The target is a bacterial thioesterase domain-containing protein, possibly a single domain of it, and the binder is a nanobody. The structures and outcomes here are all computed predictions, not laboratory measurements.

Target sequence: MTIDPKDIDAHHRGTLTELLGVRFVEASRERVVAEVDIRDQLRTVGGPLHGGTLMALADIVGATATFLNLPPGTTTTTVESKTNFFEAGRDGVVRAESTPLHRGRRTMVWQTRVTDASGRLLAMTVQTQMVLEA

Starting design: QVQLQESGGGLVQAGGSLRLSCAASGSDVSRYEMGWYRQAPGKQRELVAVIWGTYIDYADSVKGRFTISRDNAKNTVYLQMDSLRPEDTAVYYCNARSFGDNGRNYWGQGTQVTVSS

Structure prediction before any mutation:
């Protein structure tokens, strides 16, 4: 299953995803990629991209990856999300890529790597999603 | 929240056709994964078809015979059922599933389809 990223962008109209300016680049059961342009509203005091922006981006991409893997009629909620911050994001495009660590009947775990335009790792998130019965 | 109302069910002879409609109110169908499910007596509810964005998928048992579609202007999802068989007899339910975290399922009340031999 490979999804047109524009279909995913459209589902996020009027939400935090749109507010942050997140654009999906790739969406499949095995991999979800999205990007955001750094702008002043996304920065922390002193100039770099806010850590909360990185966390929000990773959460959005990991939850999207979960949705593409949900059994029909089920939904999901986030149980836990942990981000390690390695480098400051200062300018340009930031890219988040989620890939599966575990896809079980009741839980899924995603690793999301957040990189800058040069490929430098800015942050990494591990996120546990619960599968909820209808 | 979205509310869903199915219509178009009824009695039809084998080989016939029916078109089910699912009218939505309270929210736009374009914001959801929309689907049709069915439940025959004594059986579990099963997926028939889903649509979200340009993605469409069908249960193997109905491929080539059923077509899901939507009309965003009318806020309505359809299931065109052709070449109906007695085993297609069931209550058909419309479903809307929220995209993203903490999503919800919304179900219609169902419409009966009965296919006579």

Numbering is sequential along each chain rather than by an antibody scheme. The nanobody's CDR3 loop spans two surfaces. Its Phe99 rests against the target's helical residues Ile8, His11, His12, Thr64 and Phe67, while binder residues 101 to 103 hydrogen-bond along the target strand from Thr75 to Thr78. Binder Arg97, Asn105 and framework Tyr37 hydrogen-bond to the backbone of the target's Pro71 to Thr74 loop. CDR2 covers the target's N-terminal region with Trp52, Thr54 and Tyr55, and Arg31 in CDR1 reaches the backbone of target Arg13.

Each variant makes replacements in the running best, initially this design, and is compared with it.

Is S98Y+F99Y predicted to be an upgrade?

Result: No, a downgrade. In CDR3, Tyr99's hydroxyl allows hydrogen bonds to target His12 and Thr64, but the packing Phe99 had on Ile8 goes, and binder Asp101 loses several strand contacts. Tyr98 makes no lasting contact where serine grazed target Phe67. The larger side chains may shift the loop at a cost the new bonds cannot repay.

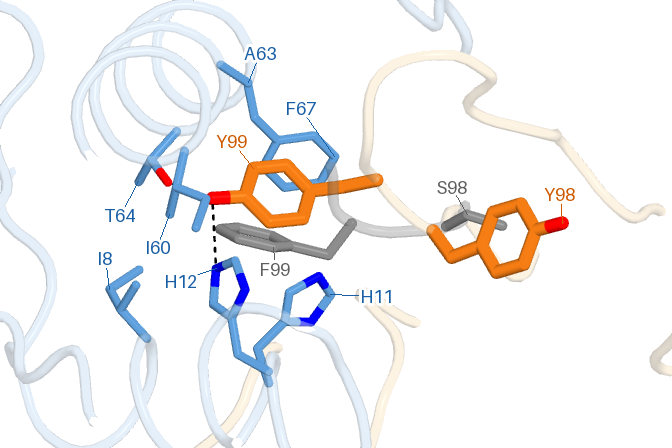
F99Y and S98Y near target His11, His12, Thr64 and Phe67, with old side chains gray, new ones orange and target residues blue. Dashes in these pictures mark polar contacts in a single prediction; the discussion ignores those that don't recur across predictions.

Does Y32L+G53K+R97L+F99I reduce predicted binding to the target?

Result: Yes, sharply, and no reliable pose emerges. Binder Tyr32 and Gly53 were marginal contacts, whereas Arg97 and Phe99 were central. Leucine cannot reproduce arginine's hydrogen bonds to the backbone of target Pro71 and Thr74, a plausible cause, though the four replacements cannot be judged separately.

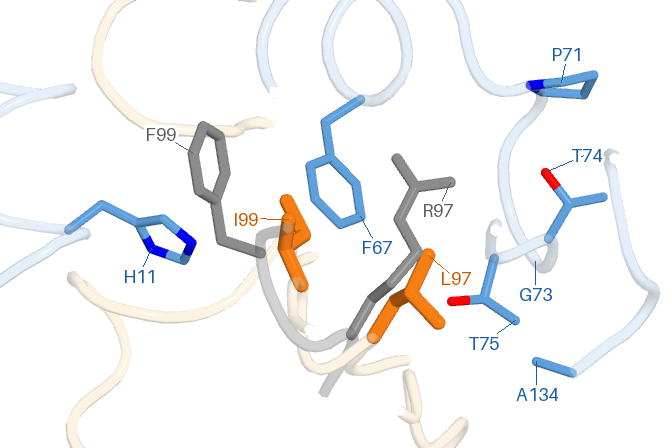
F99I and R97L near target His11, Phe67, Pro71 and Thr74.

What's the predicted binding outcome of S98R+G100Q?

Result: A reduction. Both CDR3 positions only brushed the target, and the longer side chains find no firm contact. Their neighbors lose packing: Arg97 on target Thr75, Phe99 on Thr64 and Asp101 on Thr77. This suggests an indirect effect on how the loop sits.

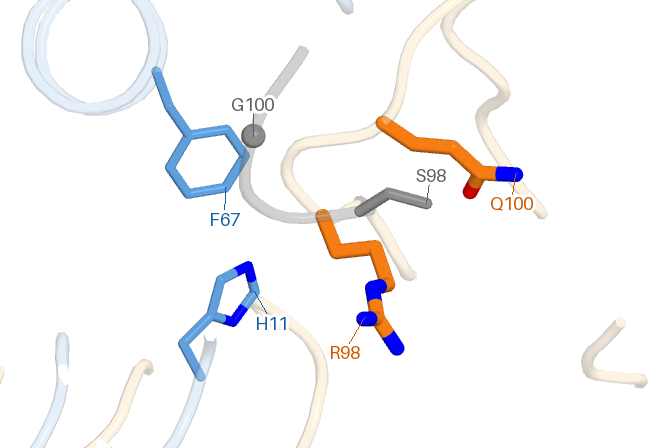
G100Q and S98R near target His11 and Phe67, with the old binder laid onto the new pose.

Is D101S+G103A an upgrade in the prediction?

Result: Yes, and it becomes the running best. Asp101 used its side chain to hydrogen-bond to target Thr78 and Gln129; Ser101 engages Thr77, Thr78 and Gln129 through its backbone. Ala103 adds packing on target Thr75 and takes over the backbone pairing with Thr76 from binder Asn102. Small side chains may let CDR3 lie closer to the strand, and serine removes a negative charge near target Asp59, but the credit is shared.

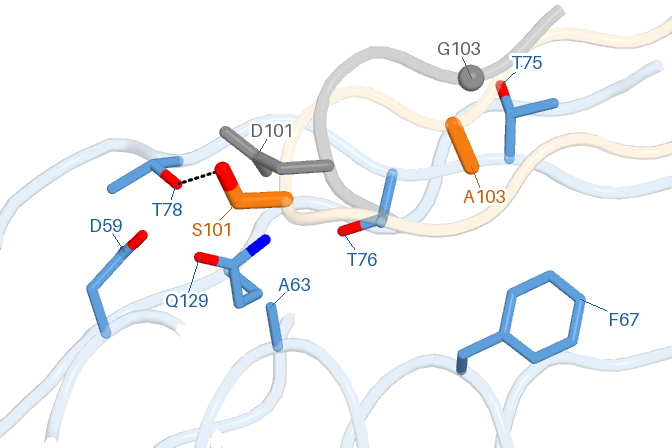
D101S and G103A near target Asp59, Thr75, Thr76, Thr78 and Gln129.

Does Y55I+F99N reduce modelled binding?

Result: Yes, by a large margin. In CDR2, Ile55 keeps tyrosine's contact with target Ile3 but loses Met1. Asn99 still touches target His11 and Phe67, and trades packing on His12 for a hydrogen bond. A small polar amide is probably a poor substitute for hydrophobic surface among these rings.

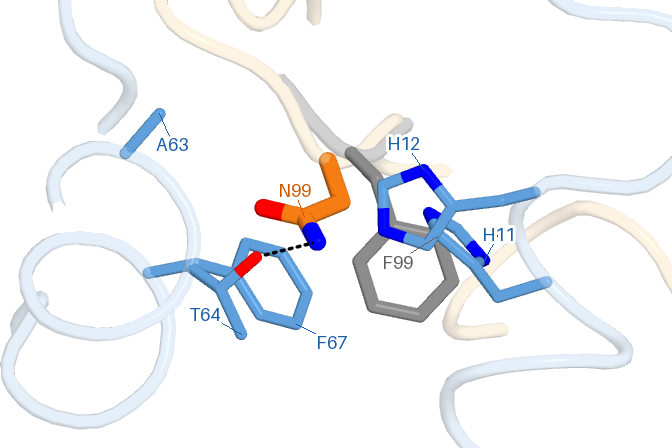
F99N near target His11, His12 and Phe67.

What's the expected binding outcome of G53F?

Result: A reduction. Glycine in CDR2 hardly reached target Asp7, while phenylalanine packs on Asp7, Ala10 and His11. The added contacts do not explain the decline, although an aromatic ring may be a poor partner for the charged aspartate.

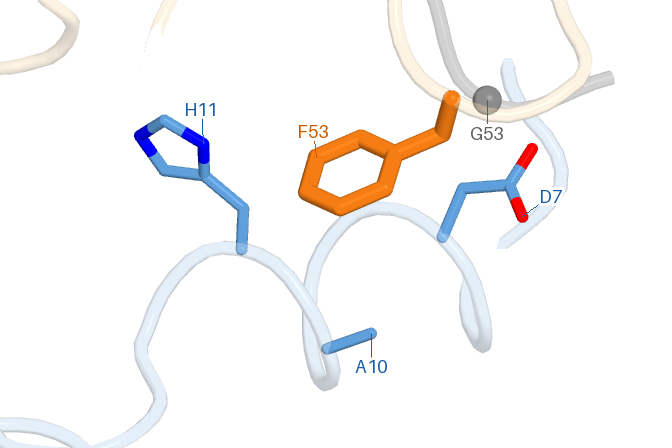
G53F near target Asp7, Ala10 and His11.

Is S30N a predicted upgrade?

Result: No, more of a sidegrade, so it is not kept. Serine in CDR1 skimmed target His11 and Arg13, and asparagine skims only His11. Exchanging small polar residues at the rim seems to matter little.

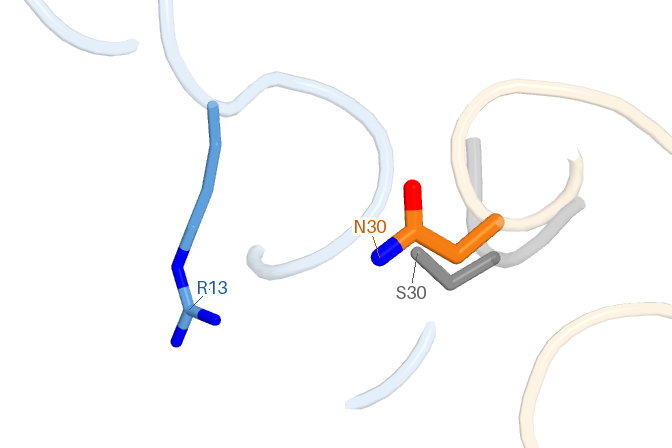
S30N near target Arg13.

Does W52F+F99L reduce predicted binding?

Result: No, it increases it, and both replacements are carried forward. In CDR2, Phe52 keeps tryptophan's packing on target Ile3 and Phe67, gives up Ile8 and Leu68, and picks up His11. Leu99 touches target His11, His12 and Phe67, just as phenylalanine did. Both positions lean on the same patch, so two smaller hydrophobic residues may share it more comfortably.

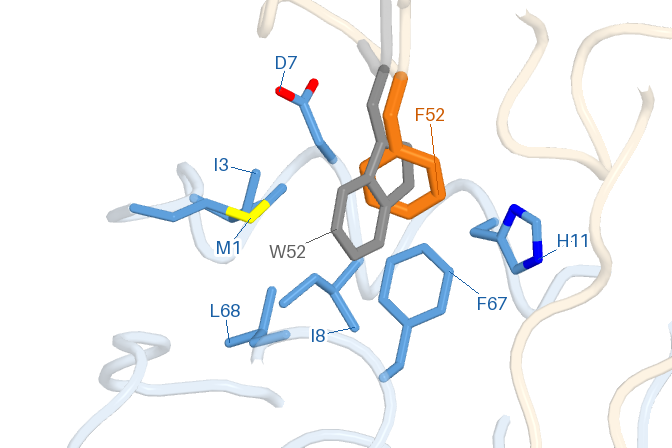
W52F near target Ile3, Ile8, His11, Phe67 and Leu68.

What's the modelled binding outcome of R31K+N102G?

Result: A reduction. Lys31 keeps the main-chain bond to target His11 but lacks arginine's bond to the Arg13 backbone. Gly102 gives up asparagine's contacts with target Thr77 and Thr78 and pairs with the Thr76 backbone in place of binder Ala103. Binder Ser101 also loses its link to target Gln129. Either replacement could be responsible.

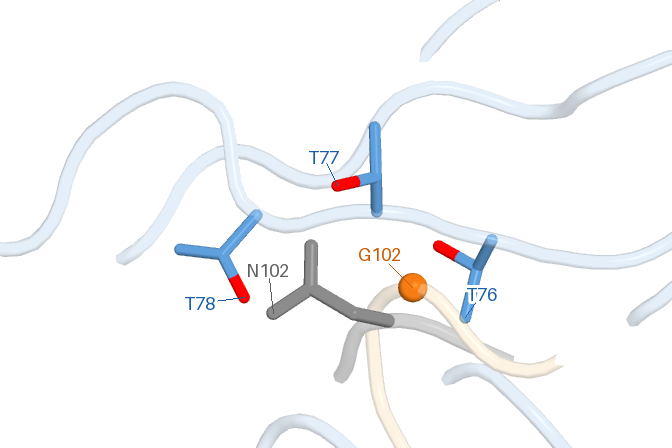
N102G near target Thr76, Thr77 and Thr78.

Is F52H+R97E+L99S+N105T expected to be an upgrade?

Result: No, a severe downgrade, with no dependable pose. Positions 52 and 99 become more polar where they packed on target His11 and Phe67. Glutamate at 97 cannot donate arginine's hydrogen bonds, and threonine at 105 may not reach the target Gly73 backbone as asparagine did. Several anchors change at once, so none can be singled out.

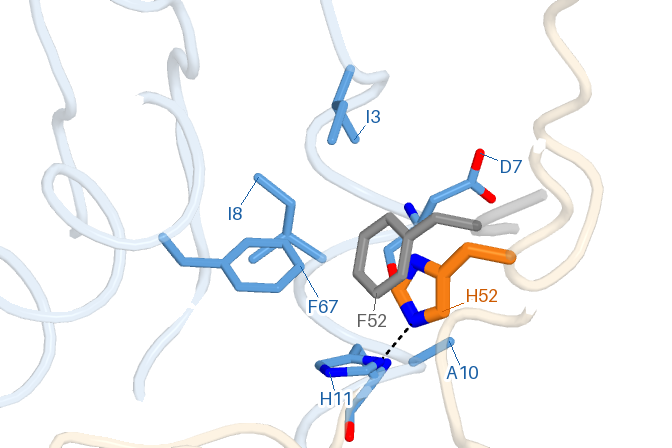
F52H near target Ile3, His11 and Phe67.

Does D28S+N102G reduce computed binding?

Result: Yes, it reduces it. Position 28 in CDR1 has no stable target contact before or after. Gly102 again loses asparagine's hold on target Thr77 and Thr78, and the neighboring backbone bonds rearrange much as before. The repeated pattern suggests that Asn102 helps keep CDR3 aligned on the strand.

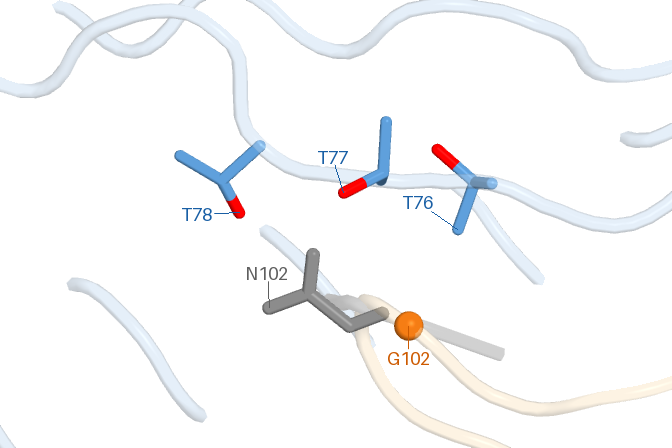
N102G beside the target strand residues Thr76, Thr77 and Thr78.

What's the predicted binding outcome of L99I?

Result: An improvement, and the new running best. Isoleucine retains leucine's packing on target His11, His12 and Phe67, and adds Thr64 and a main-chain hydrogen bond to His11. The two are isomers, so shape is the likely reason: branching nearer the backbone appears to fit this pocket better. The earlier collapse of a variant containing Ile99 therefore probably came from its other replacements.

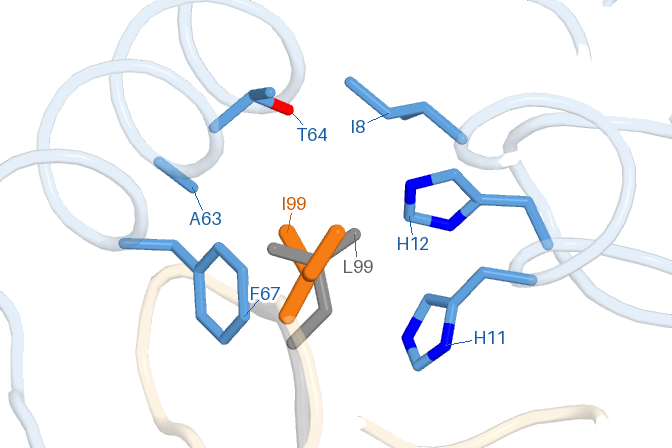
L99I near target His11, His12, Thr64 and Phe67.

Is S101I an upgrade in the model?

Result: No, a large downgrade. In the running best, Ser101 hydrogen-bonds to target Asp59, while its backbone bonds to Thr78 and Gln129. Isoleucine replaces all of this with packing on Asp59 and Thr78, and binder Ala103 loses its pairing with target Thr76. A bulky nonpolar group probably pries the loop from the strand and leaves the aspartate without its partner.

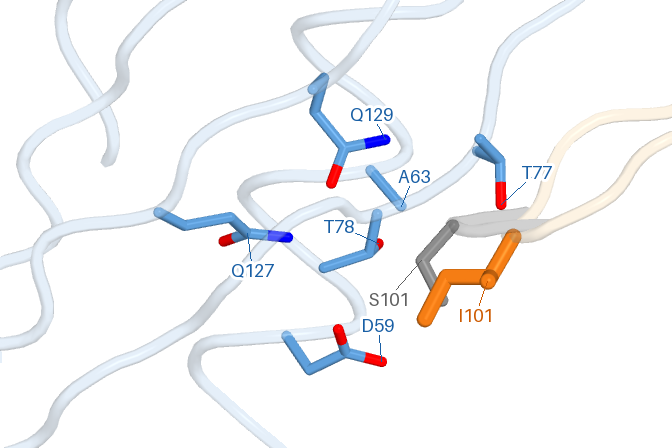
S101I near target Asp59, Thr78 and Gln129.

Does R31H+I99P reduce expected binding?

Result: Yes, greatly. His31 packs on target Ala10 and His11 but lacks arginine's bond to the Arg13 backbone. Pro99 loses isoleucine's packing on target His12 and Thr64, and binder Ser101 loses its bond to target Gln129. Proline's rigid ring may both underfill the pocket and bend CDR3, although the change at 31 could also contribute.

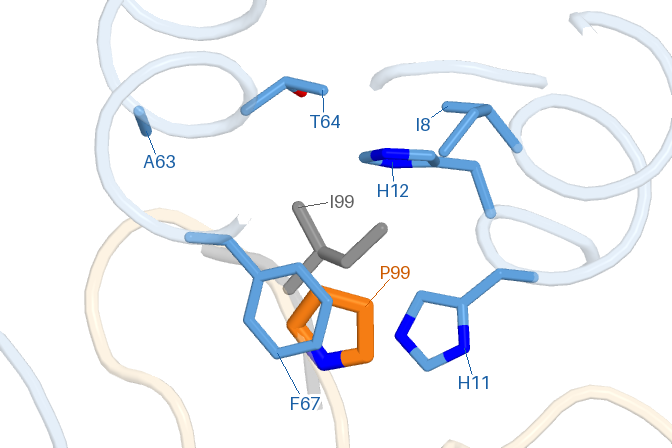
I99P near target His11, His12, Thr64 and Phe67.

What's the computed binding outcome of I99L+S101N?

Result: A reduction. Leu99 drops target His12 and Thr64, consistent with the earlier preference for isoleucine. Asn101 still hydrogen-bonds to target Asp59, but its backbone pairing moves from Thr78 to Thr77 and the Gln129 bond disappears. Asparagine may have suitable chemistry but too much bulk.

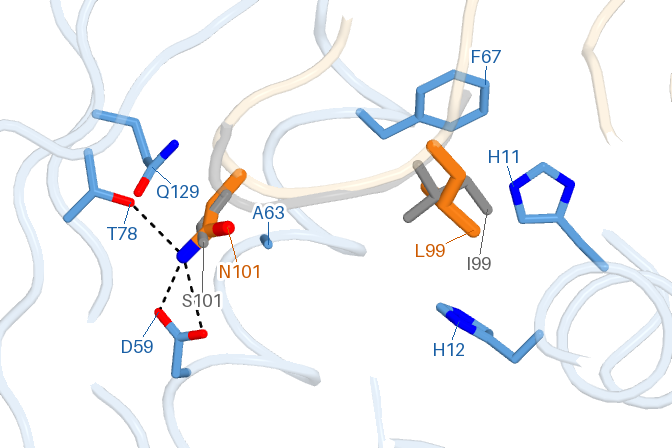
S101N and I99L near target His12, Asp59, Thr78 and Gln129.

Is Y32N+E33I+S101K+N102H predicted to be an upgrade?

Result: No, a steep downgrade. Lys101 forms a salt bridge with target Asp59 but loses serine's backbone bonds, while His102 bonds along Thr75 to Thr77. In CDR1, Asn32 loses a faint touch on target His11, and Ile33 packs on Phe67 as glutamate did. Framework Tyr37 and Leu47 lose their contacts with target Gly73 and Pro72, suggesting a shift of the whole binder that the salt bridge cannot offset.

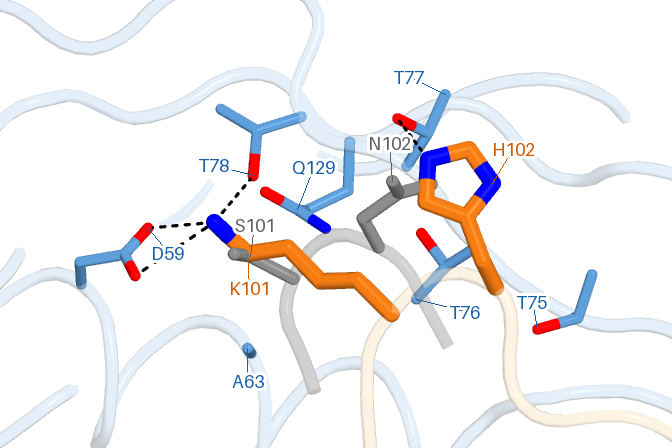
S101K and N102H near target Asp59 and Thr75 to Thr78.

Does G53R+S98Y+G100D+N105E reduce modelled binding?

Result: No, it increases it, and all four are kept. Arg53 packs on target Asp7 and Ala10; its positive charge may suit that spot better than phenylalanine did, though no salt bridge appears. Glu105 exchanges a hydrogen bond to target Gly73 for packing on Thr74, while keeping Thr75. Tyr98 and Asp100 remain peripheral. Binder Ile99 gains target Ala63, and Asn102 gains bonds to Thr78, so CDR3 may sit more snugly, but no single replacement can claim the gain.

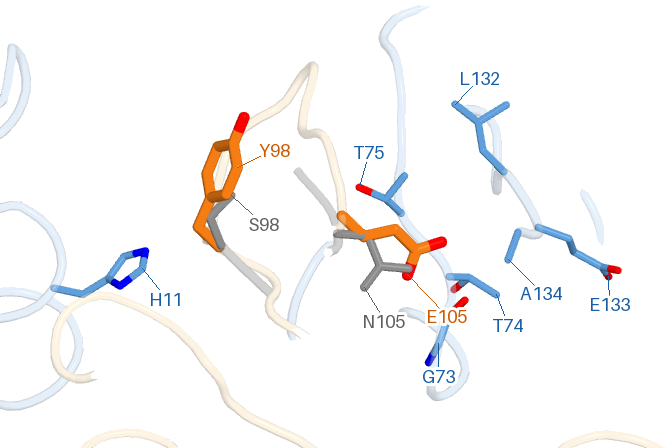
N105E and S98Y near target His11, Gly73, Thr74 and Thr75.

What's the predicted binding outcome of R31A?

Result: A large reduction, leaving no trustworthy pose. Arg31 in CDR1 bonded to target His11 through its main chain and to the Arg13 backbone through its side chain. Alanine cannot make the latter bond. Since the lysine and histidine variants also lost it and fared worse, arginine's reach and hydrogen-bond donors appear important.

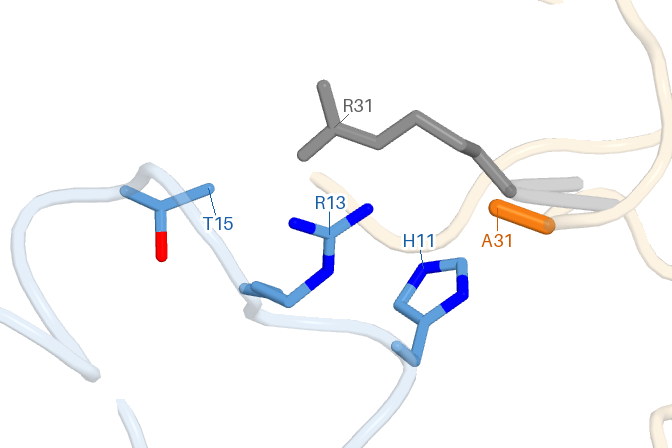
R31A near target His11, Arg13 and Thr15.

The best design overall carries W52F+G53R+S98Y+F99I+G100D+D101S+G103A+N105E. It is predicted to bind far better than the starting design, with a confidently modelled interface.

Final design: QVQLQESGGGLVQAGGSLRLSCAASGSDVSRYEMGWYRQAPGKQRELVAVIFRTYIDYADSVKGRFTISRDNAKNTVYLQMDSLRPEDTAVYYCNARYIDSNAREYWGQGTQVTVSS

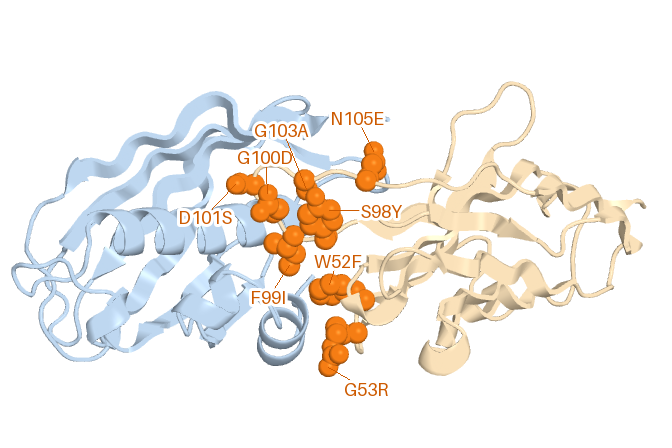
The final complex, with the target pale blue, the binder pale orange and side chains that differ from the start as orange spheres.

Against this target, the predictions favor a compact hydrophobic residue at binder position 99, best of all isoleucine, in the pocket formed by target His11, His12, Ala63, Thr64 and Phe67, with Phe52 alongside. Along the target's Thr75 to Thr78 strand they favor close hydrogen bonding: a small serine at 101 that also reaches Asp59, asparagine at 102 and alanine at 103. They favor keeping Arg31 for the backbone of target Arg13 and, on less direct evidence, Arg97 for that of Pro71 and Thr74. Binder Arg53 and Thr54 cover target Asp7, while Tyr37, Leu47 and Glu105 meet the stretch from Pro72 to Thr75.

The predictions disfavor variants with polar residues or proline at 99, larger side chains at 101, glycine at 102, phenylalanine at 53 or shorter residues at 31. New contacts, even a salt bridge, are not expected to help when they come at the expense of the pocket fit or the backbone bonds.